The target is a thiol-disulfide isomerase-like protein from Pseudomonadota.

Target sequence: MIKMFRVFLMCITGLGVLQNAYSANASVQVIDEQLADAALNDLASGAGKLAQFRGKPLLINVWASWCGPCREEMGSLERLAKRYDGKQINIIGISTDDDRSAALAYLKRAGITFRNYIDRNLVLEKILRADRLPLTVLVDADGRVIKRIYGSRNWDSPEATNLITQAFRLGAR

Starting binder: MTEEEMIKEAKEILKKLESDRTKASMEKGSSKDKYYIYIERKGEKYSTMFNIRFYKDLEKLLELLKKLLEEYQ

Computed backbone of the complex, before any changes:
């Protein structure tokens, strides 16, 4: 239950300025965010549900075939998936395309092999907060959001590897 | 606010987002009703899409752009 705004204000107010408390609230995610269980509509992997991936860390990549920056990163994400998917973590893609055939054609052209679903009704867009693409959401084994990463990345880089291994605590296993 | 006024405001915010560190543009899609927003800032690239037929899409776009303008200063 969120009473944190008043309690947080009391805990932080060395100088007692409400504007400082607002700034602190804006910089900190206050709520422990459990992802709702939602349907995963078939694109290339059959239908499913988000909760089926609990038990392992999960990387969700939200993309669309019309999204240039999404296409730029997808090759590096495929290489990341070859190393990690189905092993220490699960990796899935969710297309926000209106046109299922356009999304499927892109996956085939790009040689993408990891599991993908489509969110034509934009239910997952709301749950994941995919207001701009690409978005990568890191989710722990219990279904809690660890981190949201907006914008294209080289997922096959040392920086991305460190980000993923730290977020998912892979080195401690 | 009318759809035309909201689109005009979105274009004005995109212009204000432009800087040495930020590129921001709007492109019309192959569908008459779809527009694509492109943003690149400090090497990070992303896009969003909206459909001008849906007032709620325009509201969400303006909300996003105003948030980014505040964050990017």
């Amino acid at each position: 239950m969120i009473k944190m705004f008043r309690v947080f204000l009391m805990c932080i107010t060395g100088l007692g300025v409400l504007q400082n408390a607002y700034s602190a609230n804006a910089s900190v995610q206050v709520i422990d965010e459990q992802l709702a269980d939602a349907a995963l509509n078939d694109l290339a992997s059959g239908a499913g549900k988000l909760a089926q991936f609990r038990g392992k860390p999960l990387l969700i990549n939200v993309w669309a075939s019309w999204c240039g920056p999404c296409r730029e990163e997808m090759g590096s994400l495929e290489r990341l998936a070859k190393r990690y998917d189905g092993k220490q973590i699960n990796i899935i893609g969710i297309s926000t395309d209106d046109d299922r055939s356009a999304a499927l054609a892109y996956l085939k052209r790009a040689g993408i092999t990891f599991r993908n679903y489509i969110d034509r009704n934009l239910v997952l867009e709301k749950i994941l907060r995919a207001d701009r693409l690409p978005l990568t959401v890191l989710v722990d084994a219990d279904g809690r959001v660890i981190k949201r990463i907006y914008g294209s990345r080289n997922w096959d880089s040392p920086e991305a590897t460190n980000l993923i291994t730290q977020a998912f605590r892979l080195g401690a296993r | 606010m009318t759809e035309e006024e909201m689109i005009k405001e979105a274009k004005e915010i995109l212009k204000k987002l432009e800087s040495d560190r930020t590129k921001a543009s709007m492109e019309k899609g192959s569908s008459k009703d779809k527009y694509y927003i492109y943003i690149e800032r400090k090497g990070e690239k992303y896009s969003t899409m909206f459909n001008i037929r849906f007032y709620k899409d325009l509201e969400k776009l303006l909300e996003l752009l105003k948030k980014l303008l505040e964050e990017y200063q």

All structures and outcomes here are computed predictions, with no assay behind them.

The interface after the binder swap K34H is predicted to be far less stable. K34, on strand 2, forms a salt bridge with target D98, which a shorter, mostly neutral histidine is unlikely to replace. The mutant cannot be placed reliably on the target, so that explanation is tentative.

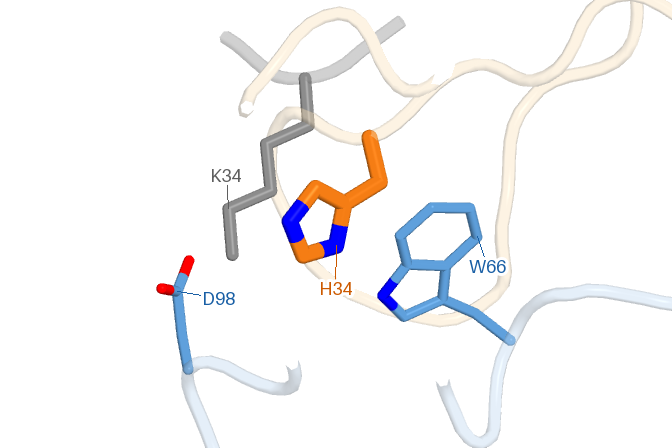
K34H near target W66 and D98, with the old side chain gray, the new one orange and target residues blue. These views use one predicted model apiece and draw its polar contacts as dashes; a bond that most other predictions lack is treated as absent in the text.

The K34W/L68N mutant loses much of its predicted affinity. Tryptophan offers target D98 no charge, while asparagine replaces a helix 2 leucine that only grazes target R132. Again the binding mode is uncertain, and the missing lysine is the common suspect.

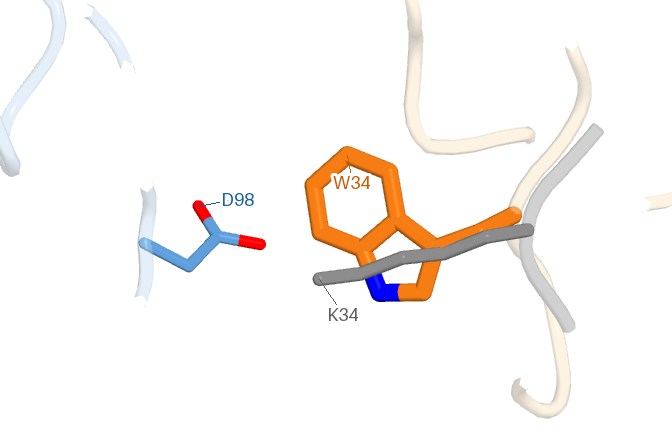
K34W and target D98, with the mutant laid onto the earlier design's pose.

When Y46F/S47A/M49R is modeled, the complex is stabilized. All three swaps lie on binder strand 3. F46 rests against target R132 and G151 as the tyrosine did, and A47 keeps the backbone hydrogen bond to target L133 while adding contact with target P69. R49 still lies against target W66, but also bonds to the backbone of target T96 and pairs with D98. That charge pairing is an attractive explanation, although no swap is tested alone. On helix 2, binder E71 gains a salt bridge to target R132 and binder K60 loses one to target E125. This mutant becomes the template, the design that further swaps build on.

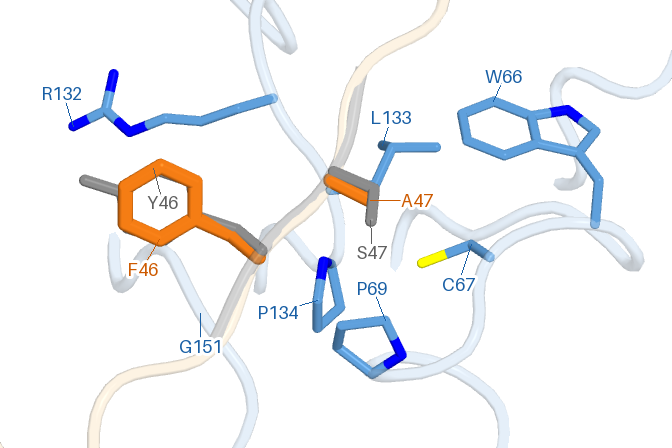
Y46F and S47A among target W66, P69, R132, L133 and G151.

The binder with L64Y is a far weaker predicted hit than the template. L64, on helix 2, sits against target R132, whereas tyrosine finds no lasting partner. Binder F46, A47 and K67 also lose contacts, suggesting that the larger ring disturbs how the binder sits.

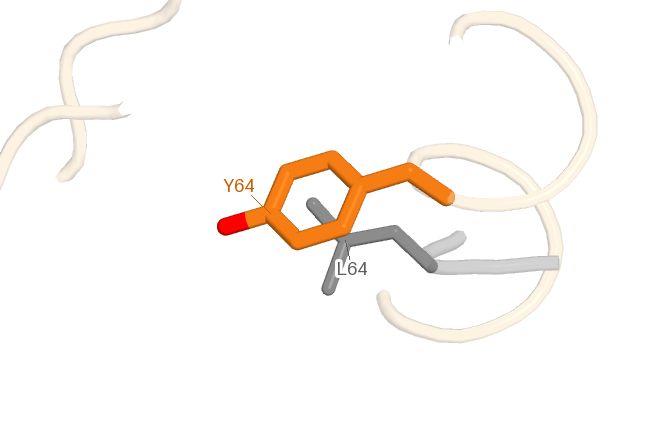
L64Y, with the old binder laid onto the new pose and no target residue near enough to draw.

After K45Y/A47S/R49M, the modeled interface is far less stable. On strand 3, Y45 keeps the backbone bond to target S152 and touches target P69 and E72, but lacks the lysine's salt bridge to E72. S47 retains the alanine's contacts, while M49 holds target W66 and gives up T96 and D98. Removing two positive charges that face acidic residues probably explains the drop.

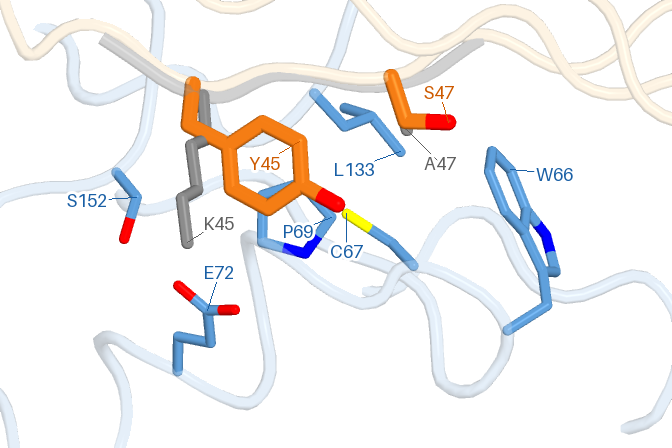
K45Y and A47S beside target P69, E72, L133 and S152.

The S30D/A47G/R49K mutant suffers a large loss of predicted affinity. Binder position 30 is in a loop with no lasting target contact. G47 keeps the backbone bond to target L133 but has no methyl group for P69, and glycine may also loosen the strand. K49 retains target W66 and D98 but not T96. The helix 2 salt bridges to target D131 and R132 disappear too, and the blame cannot be pinned on one swap.

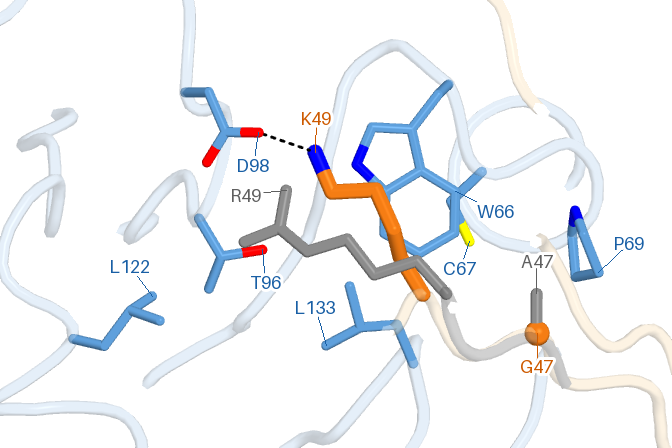
A47G and R49K with target W66, P69, T96, D98 and L133.

Modeling T48I/L61T gives a more stable complex. On strand 3, I48 gives up the threonine's hydrogen bond to the target D131 backbone and stays against R132, whose long aliphatic stem may suit a nonpolar neighbor. Binder position 61, on helix 2, has no persistent target contact either way. Elsewhere, binder K45 adds a hydrogen bond to target S152 and binder L64 reaches target D131, while several polar contacts lapse, including that of binder R49 with target T96. Both swaps enter the template, their separate effects unknown.

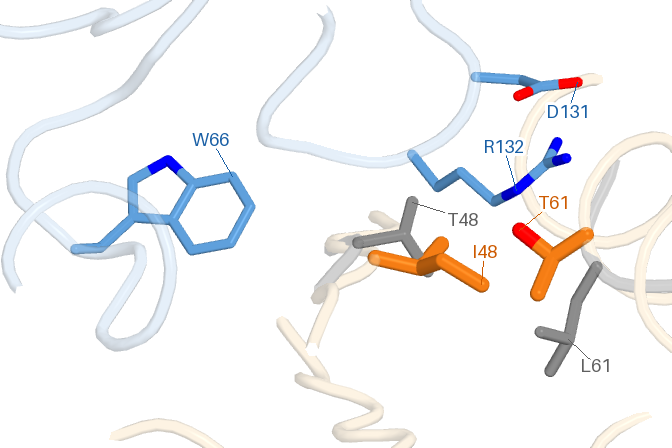
T48I and L61T, shown with target W66, D131 and R132.

With L64W/L68Y, the binder is expected to be a much weaker hit than the template. W64 keeps contact with target D131 and R132 and even adds a hydrogen bond to D131, while Y68 loses the leucine's faint touch on R132. Binder E44, however, loses its salt bridge to target R153, and the extra bond to target S152 goes. Bulk on helix 2 may be shifting strand 3.

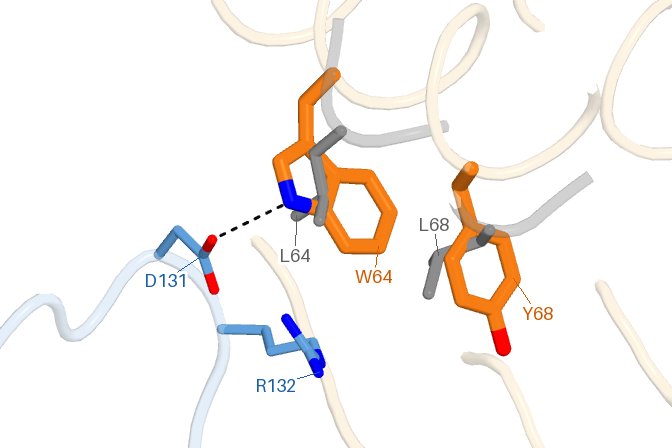
L64W and L68Y with target D131 and R132.

The interface after K34R/K45Q/R49V is computed to be much less stable. R34 preserves its salt bridge to target D98, but Q45 offers target E72 a neutral hydrogen bond in place of a charge pair, and V49 touches target W66 without engaging D98. Once more, a large loss accompanies neutral residues at both binder positions 45 and 49.

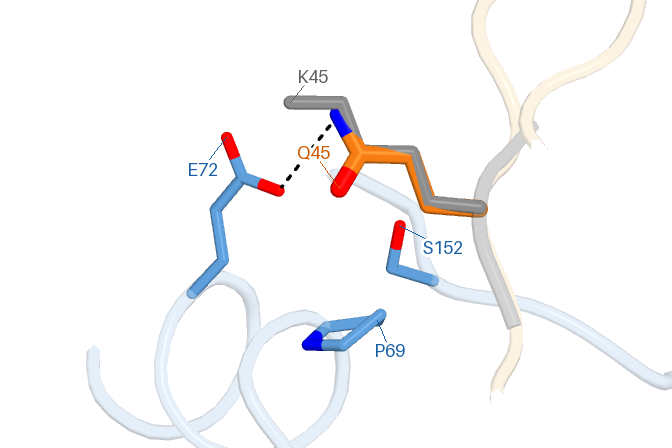
K45Q beside target P69, E72 and S152.

The R49G/L64F mutant loses predicted affinity heavily. Glycine removes the salt bridge to target D98 and nearly all of this position's contact with W66. F64 stays on target R132 but leaves D131. Either swap could be costly, and this is another aromatic at binder position 64 in a much poorer design.

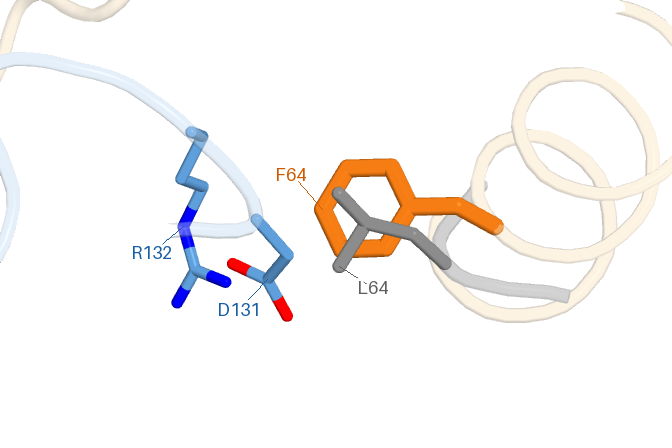
L64F near target D131 and R132.

When L17I/S31D/R49K is modeled, the complex is essentially unaffected, and the template stays. Binder positions 17, on helix 1, and 31, in a loop, do not engage the target. K49 matches the arginine by lying on target W66 and pairing with D98, so either long cation seems to serve. This points to A47G or S30D as the trouble in S30D/A47G/R49K, although the template has changed since.

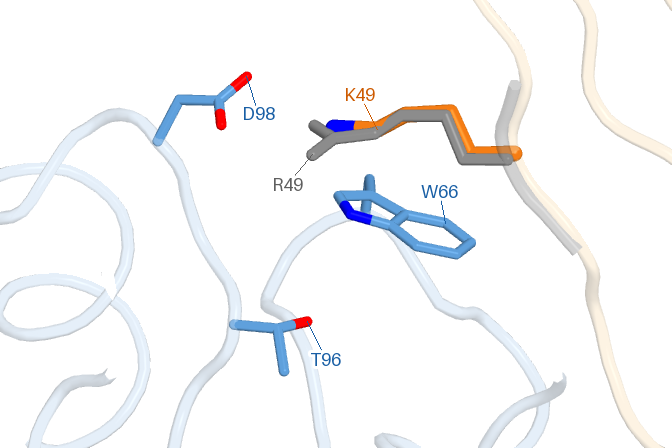
R49K with target W66, T96 and D98.

The binder with E44I is a stronger predicted hit than the template. This lone swap on strand 3 trades a salt bridge with target R153 for packing against target G151 and R153, and the bridge from binder K60 to target E125 returns. A charge pair competing with water may be worth less here than nonpolar cover, and branched isoleucine also suits a strand. I44 joins the template.

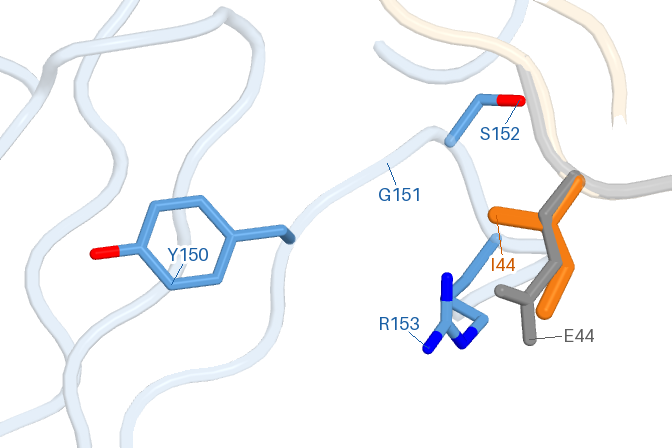
E44I alongside target Y150, G151, S152 and R153.

After R41H/F50L, the interface is predicted to be about as stable as before. Neither binder position, on strands 2 and 3 respectively, holds a target contact before or after. Binder Y38 and R49 regain hydrogen bonds to the backbones of target W66 and T96 without evident benefit, and the swaps are not kept.

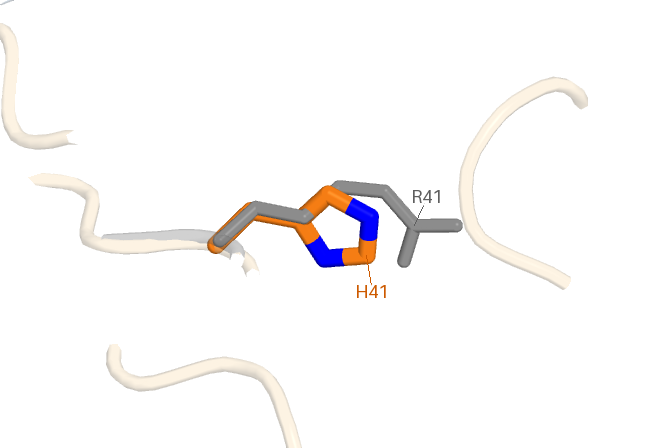
R41H, with no target residue close enough to be drawn.

The F46Y/A47Y/K67L mutant loses predicted affinity. Y46 adds contact with target G151, Y47 retains the alanine's contacts with target W66, P69 and L133, and binder position 67 on helix 2 is unengaged either way. Yet binder Y38 comes off target P69, and the salt bridge to target E125 breaks. A ring at position 47 may crowd out Y38 on the neighboring strand.

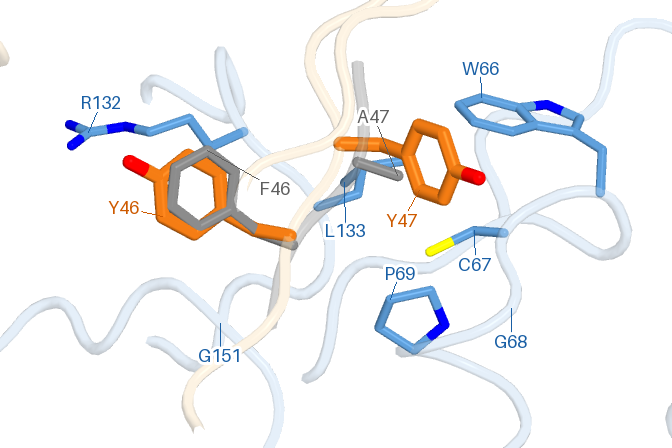
A47Y and F46Y among target W66, P69, R132, L133 and G151.

When I44E/R49K is modeled, the complex is destabilized. E44 recovers its salt bridge to target R153 at the expense of the isoleucine's packing, and binder K60 parts from target E125. K49 keeps the arginine's contacts and is tolerated in an earlier mutant, so the reversal at position 44 is the likely cause.

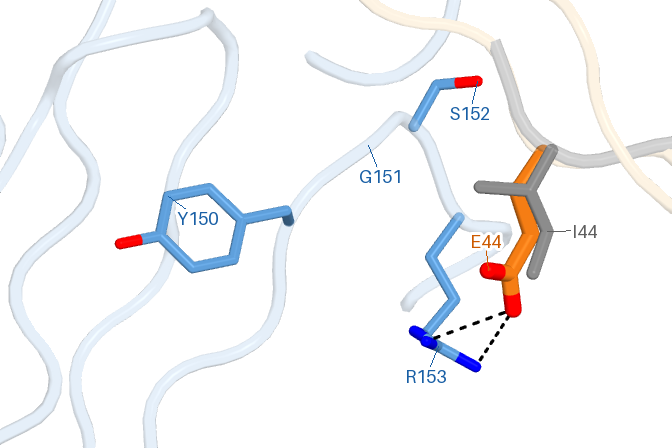
I44E alongside target Y150, G151, S152 and R153.

Carrying Y36R/I48Y, the binder is a far weaker hit than the template by prediction. R36, on strand 2, still meets target W66, and Y48 still meets target R132. The bridge to target E125 is lost, but other contacts appear, so the contacts do not explain a drop this large. Lost aromatic packing on W66 or excess bulk at binder position 48 could contribute.

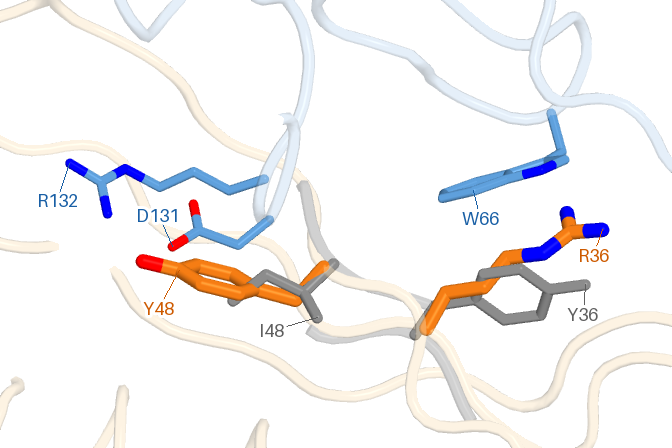
I48Y and Y36R with target W66, D131 and R132.

The modeled interface after K45L/R49F is less stable. L45 retains target P69 and the backbone bond to S152, and F49 retains target W66, but the salt bridges these positions made to target E72 and D98 are gone. Nonpolar contact alone appears insufficient for this pair of positions.

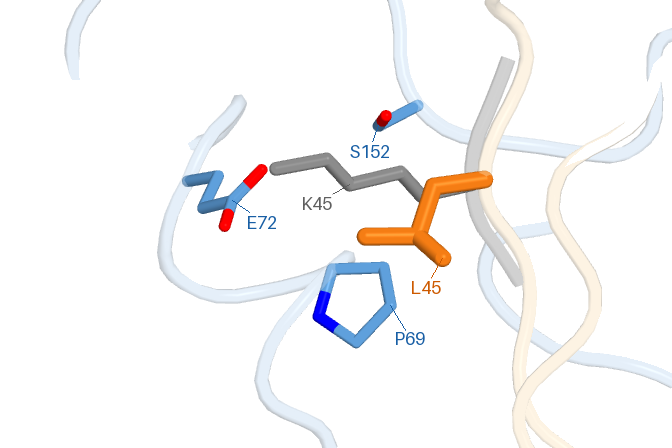
K45L beside target P69, E72 and S152.

The I44V/A47L/I48H mutant has lower predicted affinity. V44 keeps the isoleucine's partners, L47 additionally reaches target C67, and H48 exchanges packing on target R132 for a hydrogen bond to the D131 backbone. Binder K60 and L64 lose target E125 and D131, respectively. As with tyrosine at position 47, binder Y38 leaves target P69, which again suggests crowding, though the swaps are not separated.

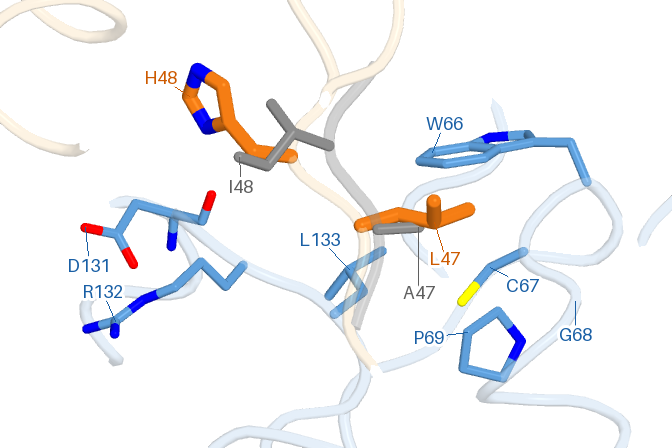
A47L and I48H among target W66, C67, P69, D131 and R132.

The best design is the last template, E44I/Y46F/S47A/T48I/M49R/L61T relative to the start. It is predicted to bind far better than the starting binder, with a confidently modeled interface.

Final binder: MTEEEMIKEAKEILKKLESDRTKASMEKGSSKDKYYIYIERKGIKFAIRFNIRFYKDLEKTLELLKKLLEEYQ

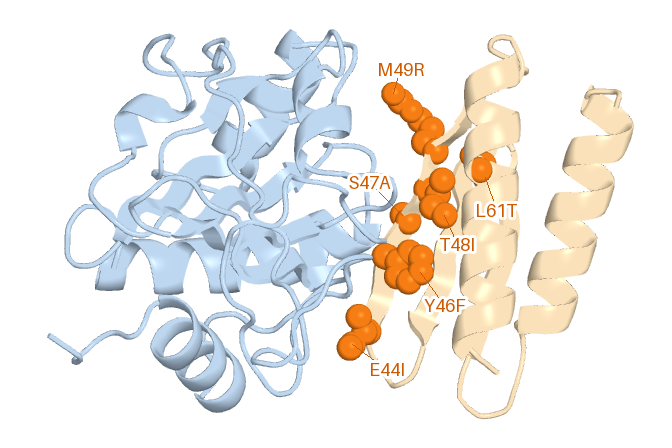
The whole final complex, with the target pale blue, the binder pale orange and side chains that differ from the start as orange spheres.

The predictions favor a binder whose strand 3 pairs with the target backbone, position 45 with target S152 and position 47 with target L133. Around that pairing they favor long, positive side chains facing the target's acids: lysine at 45 for E72, and lysine at 34 together with arginine or lysine at 49 for D98. Every mutant that removes one of these charges fares worse, though only K34H does so with no other swap.

Moderate nonpolar side chains are favored along the rest of the strand. The clearest case is isoleucine at 44, against target G151 and R153, in preference to glutamate. Binder F46 and I48 on target R132, and the small A47 on target W66 and P69, are supported only in combination with other swaps. The best design also keeps binder Y36 on target W66, Y38 on P69, K60 paired with E125, and L64 against D131 and R132. The predictions argue against aromatics at binder position 64 and, less directly, against glycine or bulky residues at 47, rings at 48 and arginine at 36.